# Shaping a minibinder against a DUF4326 domain-containing protein

The surface covered by this binder is a short, exposed strand flanked by loops and a helix, on a DUF4326 domain-containing protein from Hyphomicrobiales. The strand offers backbone hydrogen bonds, nonpolar side chains and a positively charged arginine. All structures described here, and all gains, losses and neutral results, are computed rather than measured.

Target sequence: MTTPVRLQLSRRKGFDLRALSESINGREAMHVGRPGRWGNPFVVGKHGDASHCVDLYKALLAGLLRVGAGPDIEALGRTRRFVAENVHELRGKNLACWCRPGAPCHADVLLQVANRPLRDEVR

Starting binder, 89 residues: NNGNGEGSPEENLRKAKKLMRQFLQFVEELKRERLEYVIFAFAVKGRYKPIVIRASEIDKAIEEMIRILLKYYGSQHEEALREIVREAQ

Modelled complex:
């Protein structure tokens, strides 16, 4: 029995995410890095360091982030709605992003949210 | 982050009031939904500024919000912002 894990994407020729995911734990993989709708809308350097950007993303998904007037307000709303509507598709899958192993990464937030125990599941 | 956006005093006051009213709306939401905290994030000159609003320290969060708005939109607006806070009580 294995749990879903974070995988690192690579731009090297021959990289095969499906093969990597299978070799690690037999699970399907989903790309959650940029570009794409699963990416973290908070940009390292612009909105803070990596840890800060992950904390903002966590607050966004938990419904604890409130956004005032500003140029990114619609994009953050689209991100929250997209994740709320689609995160069930990530359940049980490995999640791949560009971040180095051990670095703060929004994929770890998505792993936690997608794989939460259901209300009637007792561990 | 861009060089455009220096507003007139009137324009800056409107922006500060709008953000202050949005902030206070989220304070009321936090109370209504019995949340322990929320993070209010807003853009000032192209940068996101987060403020943590904790249910146990609302007055402190209000003061921090005023401080930030005065810093970025002009210290001459303090009474107007405090009037908005008083009206919300």
């Amino acid at each position: 029995m294995t749990t879903p894990v974070r995988l690192q994407l690579s731009r090297r020729k021959g990289f095969d995410l499906r093969a990597l995911s299978e070799s690690i734990n037999g699970r399907e993989a989903m790309h959650v890095g940029r570009p794409g709708r699963w990416g973290n809308p908070f940009v390292v350097g612009k909105h803070g360091d990596a840890s800060h950007c992950v904390d903002l993303y966590k607050a966004l998904l938990a419904g604890l982030l409130r956004v005032g007037a500003g140029p990114d307000i619609e994009a953050l709303g689209r991100t929250r709605r997209f994740v709320a509507e689609n995160v069930h598709e990530l359940r049980g899958k490995n999640l791949a992003c560009w971040c180095r192993p051990g670095a703060p990464c929004h994929a770890d937030v998505l792993l936690q949210v997608a794989n939460r125990p259901l209300r009637d599941e007792v561990r | 982050n861009n060089g455009n956006g220096e507003g007139s005093p009137e324009e800056n006051l409107r922006k500060a009031k709008k953000l202050m009213r949005q902030f206070l709306q989220f304070v009321e939401e936090l109370k209504r939904e019995r949340l322990e905290y929320v993070i209010f994030a807003f853009a000032v000159k192209g940068r996101y500024k987060p403020i943590v609003i904790r249910a146990s320290e609302i007055d402190k969060a209000i003061e921090e919000m005023i401080r930030i708005l005065l810093k970025y939109y002009g210290s001459q607006h303090e009474e107007a912002l405090r009037e908005i806070v008083r009206e919300a009580q």

The binder's first strand pairs with the target through backbone hydrogen bonds, from Ile39 to target Leu64 and Arg66, and from Ala41 to target Arg66 and Gly68. Its first helix lies alongside, and its second strand supplies Tyr48. Every mutation is made in the binder, and each candidate is compared with the reference, the best design so far.

## Phenylalanine in place of Gln22, aspartate in place of Glu33

This double substitution is predicted to reduce affinity greatly. In the reference, Gln22 rests on target Gly68 and hydrogen-bonds to the backbone of target Ala69, while Glu33, on the same helix, makes no lasting contact. Phenylalanine cannot form that bond, a plausible cost, but the candidate has no reliable structure and the two effects cannot be separated.

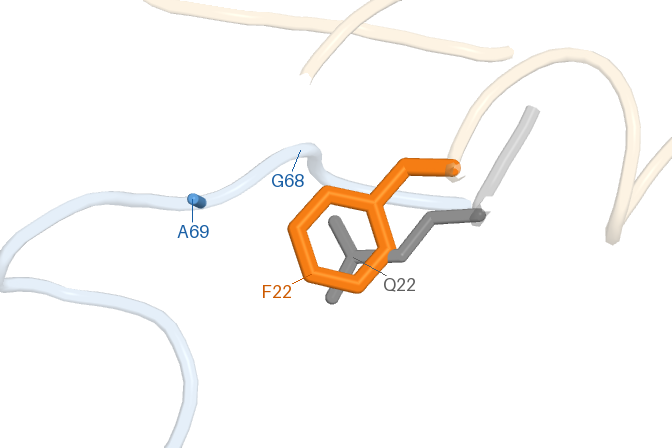
Phenylalanine in place of Gln22 near target Gly68 and Ala69, with the old side chain gray, the new one orange and target residues blue. Only one of the repeated predictions is pictured each time, with dashes for its possible hydrogen bonds; the text counts only contacts that most of the models share.

## Valine in place of Ile39, tyrosine in place of Phe40

Once these first-strand mutations are made, the binder is expected to grip more loosely. Ile39 normally meets target Ala59 and Leu65, and Phe40 covers target Arg66 and Gly68. Valine removes a carbon and tyrosine adds a hydroxyl. Either might disturb packing, although the complex is too uncertain to show how.

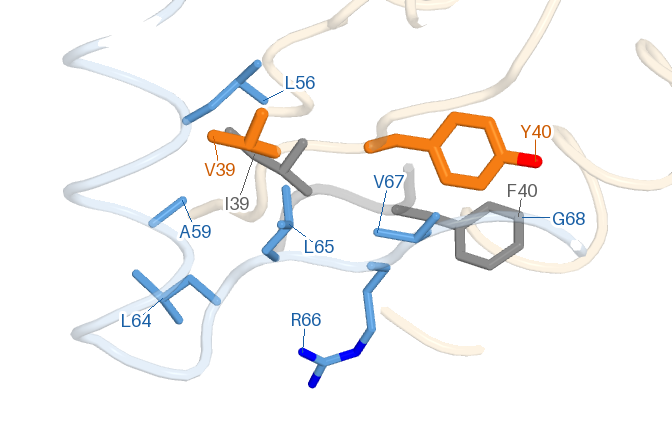
Valine in place of Ile39 and tyrosine in place of Phe40, with target Ala59, Leu65, Arg66 and Gly68.

## Isoleucine in place of Leu19, lysine in place of Glu29

Our model estimates that these helix mutations sharply diminish binding. In the reference, Leu19 touches target Gly68, and Glu29 forms a salt bridge with target Arg66. The candidate cannot be placed reliably, but lysine would probably turn attraction into repulsion, and isoleucine may also contribute.

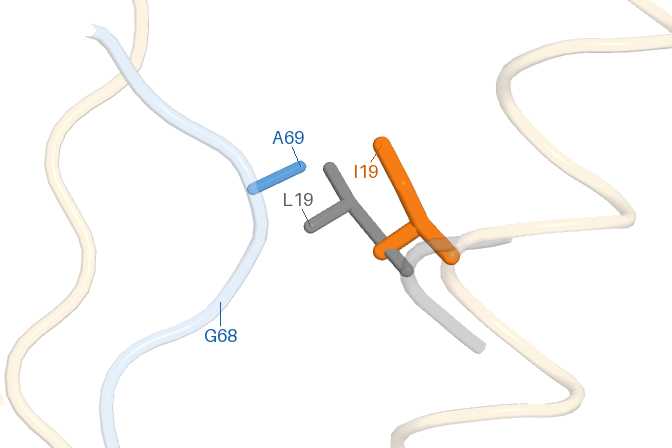
Isoleucine in place of Leu19, overlaid on the reference pose near target Gly68 and Ala69.

## Glutamine in place of both Glu29 and Phe40

The computed verdict on the two glutamines is a large loss. Both original residues engage target Arg66, one by charge and one with an aromatic ring. Neutral amides offer neither feature, which may be why no convincing complex emerges.

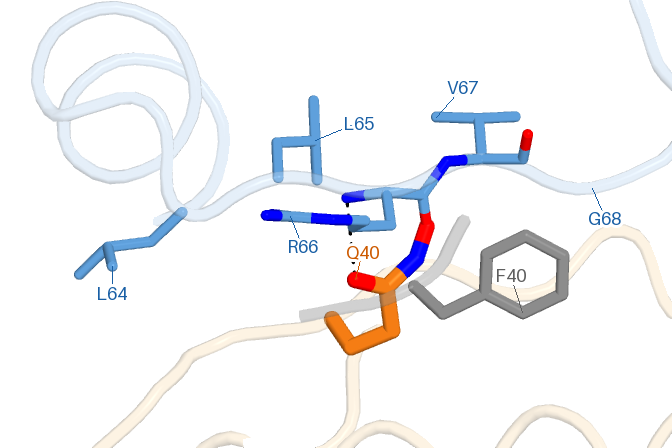
Glutamine in place of Phe40, beside target Leu64 through Gly68.

## Arginine in place of Tyr48

The likely effect of this arginine is much weaker binding, with no dependable pose predicted. Tyr48 lies against target Phe42, His47, Asp72 and Leu76, and hydrogen-bonds to that aspartate. This partly nonpolar patch seems to suit a ring better than a flexible, charged chain.

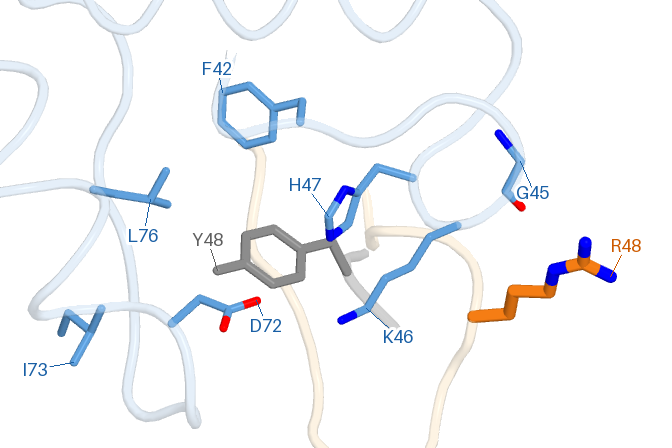
Arginine in place of Tyr48, overlaid on the reference pose near target Phe42, His47, Asp72 and Leu76.

## Aspartate in place of Glu29

The complex bearing this aspartate is predicted to be looser, and its geometry is uncertain. Aspartate keeps the charge that pairs with target Arg66 but is one carbon shorter, suggesting that reach also matters. The starting design remains the reference.

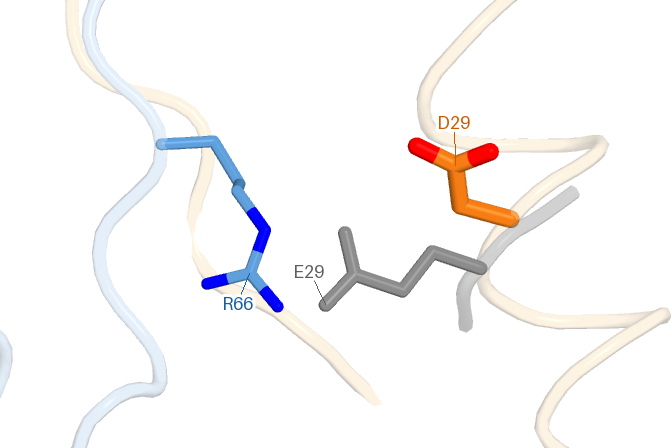
Aspartate in place of Glu29, with target Arg66.

## Glutamate in place of Ala43, arginine in place of Pro50

This double substitution is predicted to enhance affinity greatly. Both original residues only graze the target. Glu43 now rests against target Gly70 and Pro71, while Arg50 reaches the target helix, packing against His52 and Leu56 and hydrogen-bonding to the histidine.

The longer side chains apparently outweigh the contacts lost between Leu19 and target Gly68 and between Tyr48 and target Phe42. Neither mutation can be credited alone, and both enter the new reference.

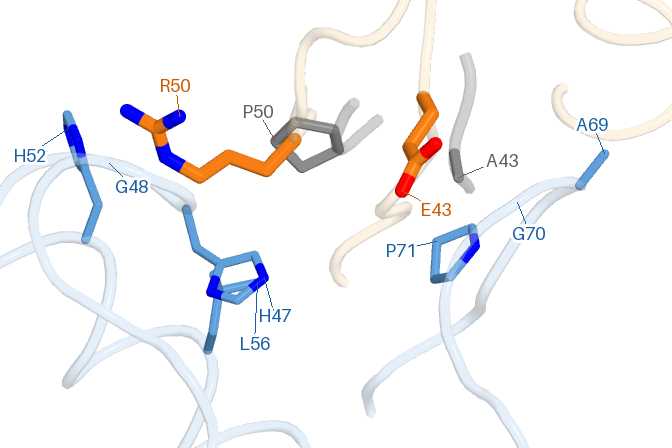
Arginine in place of Pro50 and glutamate in place of Ala43, with target His52, Leu56, Gly70 and Pro71.

## Isoleucine in place of Tyr37, tyrosine in place of Phe40

With these mutations, the binder is expected to grip far more loosely, so neither is kept. Ile37 largely gives up the old ring's contact with target Leu64, although Tyr40 still covers target Arg66 and Gly68. The damage may be partly indirect, since Glu29 loses its salt bridge to target Arg66 and Gln22 its hydrogen bond to target Ala69.

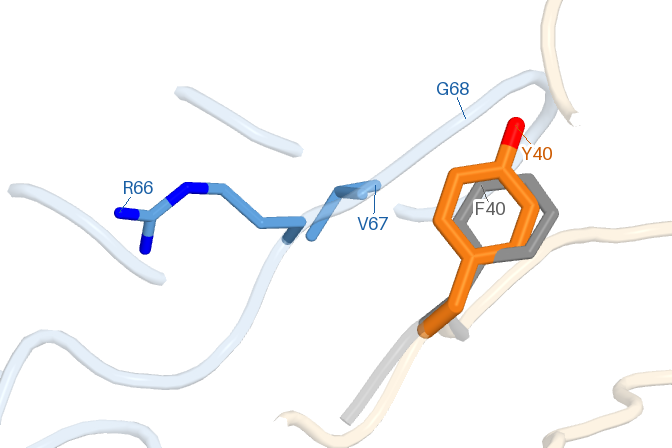
Tyrosine in place of Phe40, with target Arg66, Val67 and Gly68.

## Methionine in place of Ala41

Our model estimates that methionine boosts binding. It preserves alanine's backbone hydrogen bonds and adds packing against target Phe42, Leu56 and Pro71, plausibly filling nonpolar space beyond a methyl group's reach. Meanwhile, Tyr48 gains contact with target Lys46, and Arg50 leaves target Leu56. Met41 is carried forward.

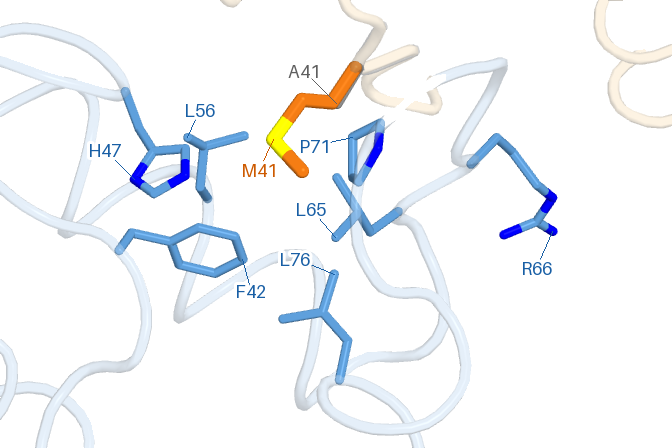
Methionine in place of Ala41, among target Phe42, Leu56 and Pro71.

## Alanine in place of Phe26, phenylalanine in place of Tyr48

The computed verdict on this pair is a gain. Ala26 still touches target Arg66, and Phe48 keeps the ring's contacts with target Lys46, His47 and Pro71, so the hydroxyl appears dispensable. Binder Phe42 now meets target Gly68, while Glu29 loses packing against target Arg66 but keeps its salt bridge. These small shifts do not clearly explain the improvement. Both mutations join the reference.

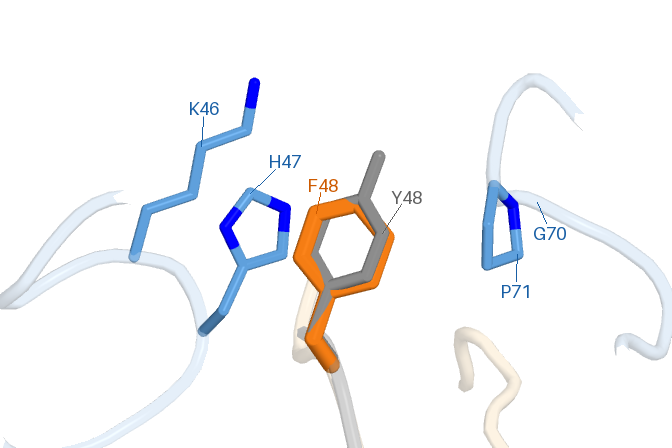
Phenylalanine in place of Tyr48, with target Lys46, His47 and Pro71.

## Histidine in place of Phe42, methionine in place of Arg50

The expected effect of these mutations is weaker binding, and both are set aside. Binder His42 only brushes target Gly68, where phenylalanine packs. Met50 retains contact with target His52 and Leu56 but lacks arginine's hydrogen bond. Either loss could be responsible.

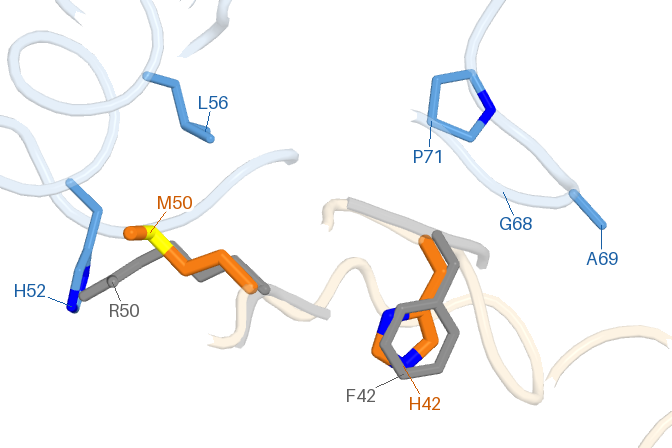
Methionine in place of Arg50 and histidine in place of binder Phe42, with target His52, Leu56 and Gly68.

## Isoleucine in place of Glu29

The complex bearing this isoleucine is predicted to be far looser than the reference. The binder shifts, and Ile29 meets target Leu65 instead of pairing with target Arg66. Binder Glu33, which also bridges to that arginine in the reference, loses its hold, and Val38 leaves target Leu64 and Arg66. Glu29 therefore seems to help position the whole binder, and it stays.

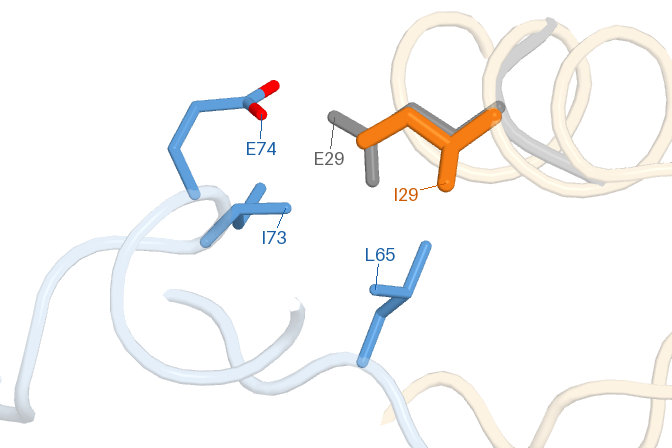
Isoleucine in place of Glu29 near target Leu65, Ile73 and Glu74, with the old binder overlaid on the new pose.

## Tryptophan in place of Phe40, asparagine in place of Arg50

This double substitution is predicted to reduce affinity greatly and is dropped. Local contacts hardly explain it: Trp40 adds target Val67, and Asn50 still hydrogen-bonds to target His52. However, binder Gln22 and Phe42 leave target Gly68, and Met41 leaves target Leu56. The bulkier ring or the shorter polar chain may unsettle its neighbours.

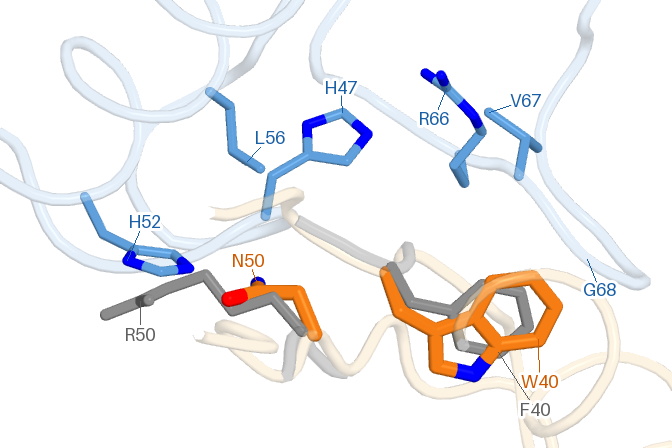
Asparagine in place of Arg50 and tryptophan in place of Phe40, with target His52, Leu56 and Arg66 through Gly68.

## Histidine in place of Tyr37, glutamine in place of Lys49

Once these mutations are made, the binder is expected to grip about as tightly, so the reference stands. His37 only skims target Leu64, and neither residue at binder position 49 steadily touches the target. Met41 trades target His47 and Leu56 for Leu65, Val67 and Leu76, perhaps offsetting the reduced packing.

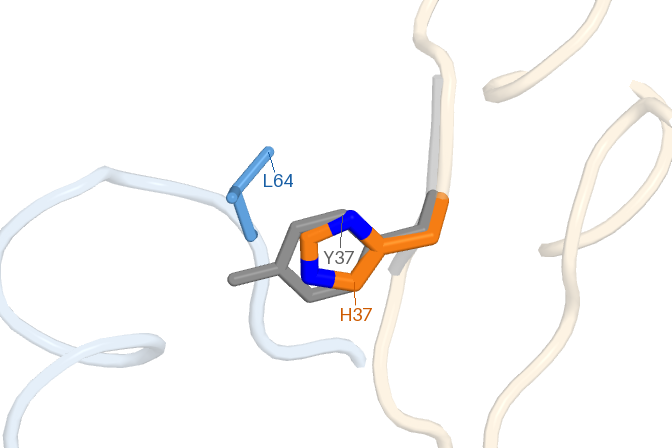
Histidine in place of Tyr37, beside target Leu64.

## Proline in place of Leu35, alanine in place of Met41

Our model estimates that this pair leaves binding essentially unchanged. Proline keeps the binder loop against target Leu64. Alanine retains the backbone bonds but surrenders methionine's packing, while Glu43 gains target Pro71 and Phe48 gains target Leu56. Given methionine's earlier benefit, proline or these adjustments may compensate. The reference is retained.

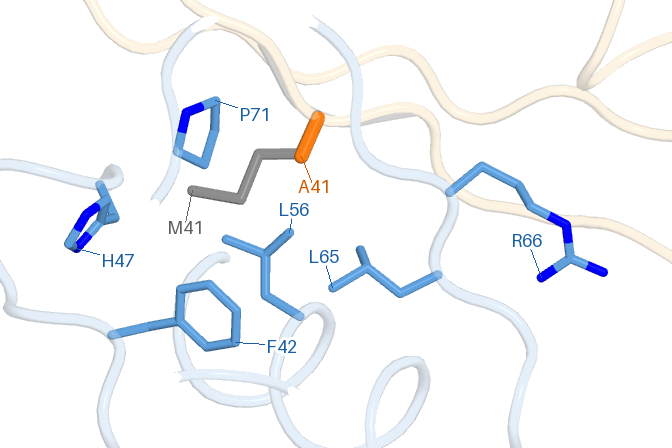
Alanine in place of Met41, among target Phe42, His47, Leu56 and Pro71.

## Isoleucine in place of Ala26, lysine in place of Ile39

The computed verdict on these mutations is a loss, and neither is kept. Ile26 still touches target Arg66. Lys39 preserves strand pairing and contact with target Ala59 but loses target Asp55 and Leu65, while binder Leu35 and Val38 also lose packing. A charge may fit this largely nonpolar site poorly, although its effect is not isolated.

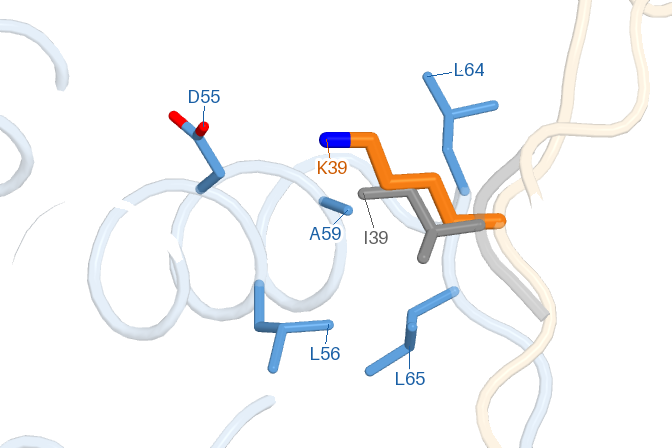
Lysine in place of Ile39, with target Asp55, Ala59 and Leu65.

## Phenylalanine in place of Leu19, threonine in place of Glu43

The expected effect of this pair is neither stronger nor weaker binding, leaving the reference unchanged. Phe19 touches target Ala69 as leucine does. Thr43 loses packing against target Gly70 but keeps a backbone hydrogen bond to target Ala69, suggesting that glutamate's charge is not essential here.

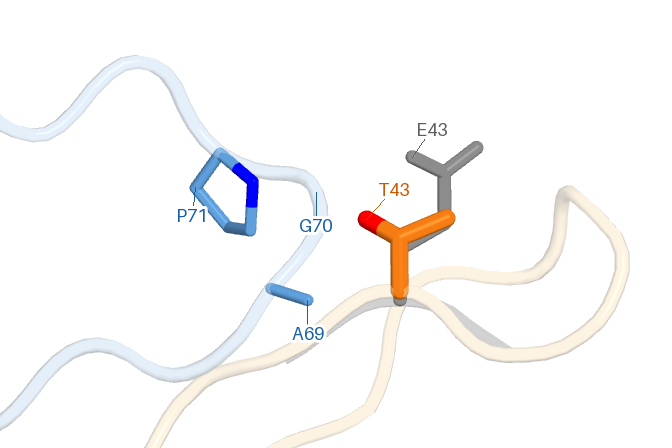
Threonine in place of Glu43, with target Ala69, Gly70 and Pro71.

## Alanine in place of Leu19, tyrosine in place of Phe40

The complex bearing these mutations is predicted to be about as tight as the reference, which stays. Ala19 loses target Ala69, and Gln22 loses target Gly68, while Tyr40 maintains the ring's contacts. Tyrosine is tolerated here, so the earlier losses involving it may reflect its partner mutations or the surrounding sequence.

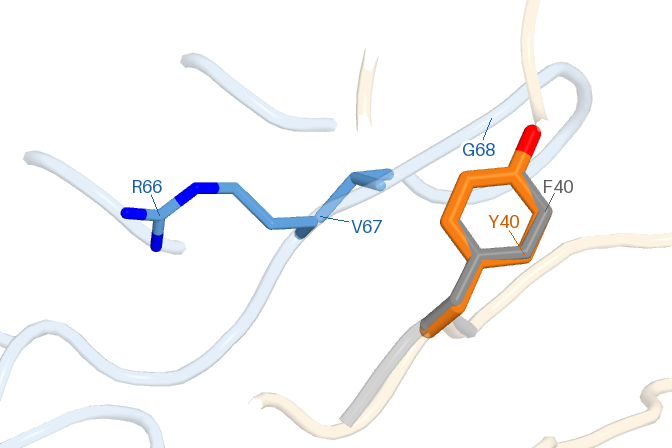
Tyrosine in place of Phe40, beside target Arg66, Val67 and Gly68.

## Glutamine in place of Glu29, leucine in place of Phe48

This double substitution is predicted to reduce affinity greatly and is not adopted. Gln29 hydrogen-bonds to target Arg66, but the salt bridges from binder positions 29 and 33 disappear. Leu48 keeps target Lys46 and His47 but misses Pro71. Removing the charge and removing the ring may each contribute.

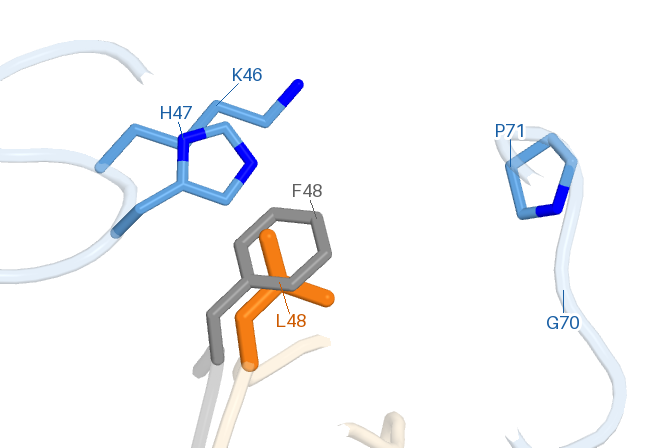
Leucine in place of Phe48, with target Lys46, His47 and Pro71.

## The resulting design

The best design overall carries alanine in place of Phe26, methionine in place of Ala41, glutamate in place of Ala43, phenylalanine in place of Tyr48 and arginine in place of Pro50. It is predicted to bind far better than the start, through a confidently modelled interface.

Final sequence: NNGNGEGSPEENLRKAKKLMRQFLQAVEELKRERLEYVIFMFEVKGRFKRIVIRASEIDKAIEEMIRILLKYYGSQHEEALREIVREAQ

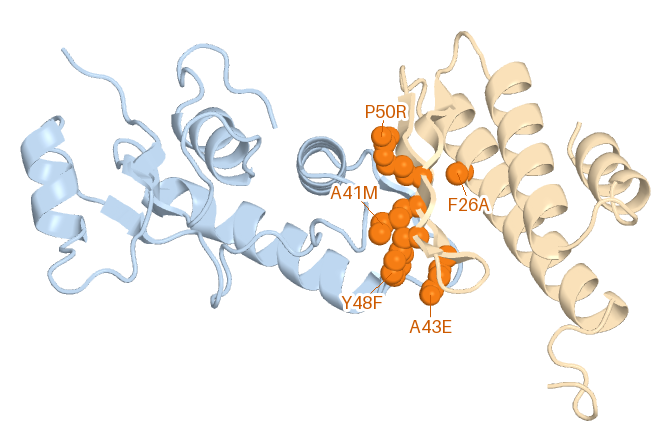
The final complex, with the target pale blue, the binder pale orange and side chains that differ from the start as orange spheres.

## What this target wants from a binder

The predictions favor a binder strand paired along target Leu64 through Ala69, with nonpolar isoleucine at binder position 39 and phenylalanine at 40, where tyrosine is sometimes tolerated. The clearest preference is glutamate at 29, facing target Arg66 and supported by Glu33. Every candidate that shortens this side chain, neutralizes it or reverses its charge fares worse.

Around that core, the predictions favor an aromatic ring at binder position 48 and a long hydrogen-bonding arginine at 50, though the latter changes only in paired mutations. Methionine at 41 helps without being indispensable, and positions 19 and 43 appear more permissive. The predictions argue against arginine at 48 and, less certainly, against lysine at 39, glutamine or tryptophan at 40, and losing the hydrogen bond from Gln22.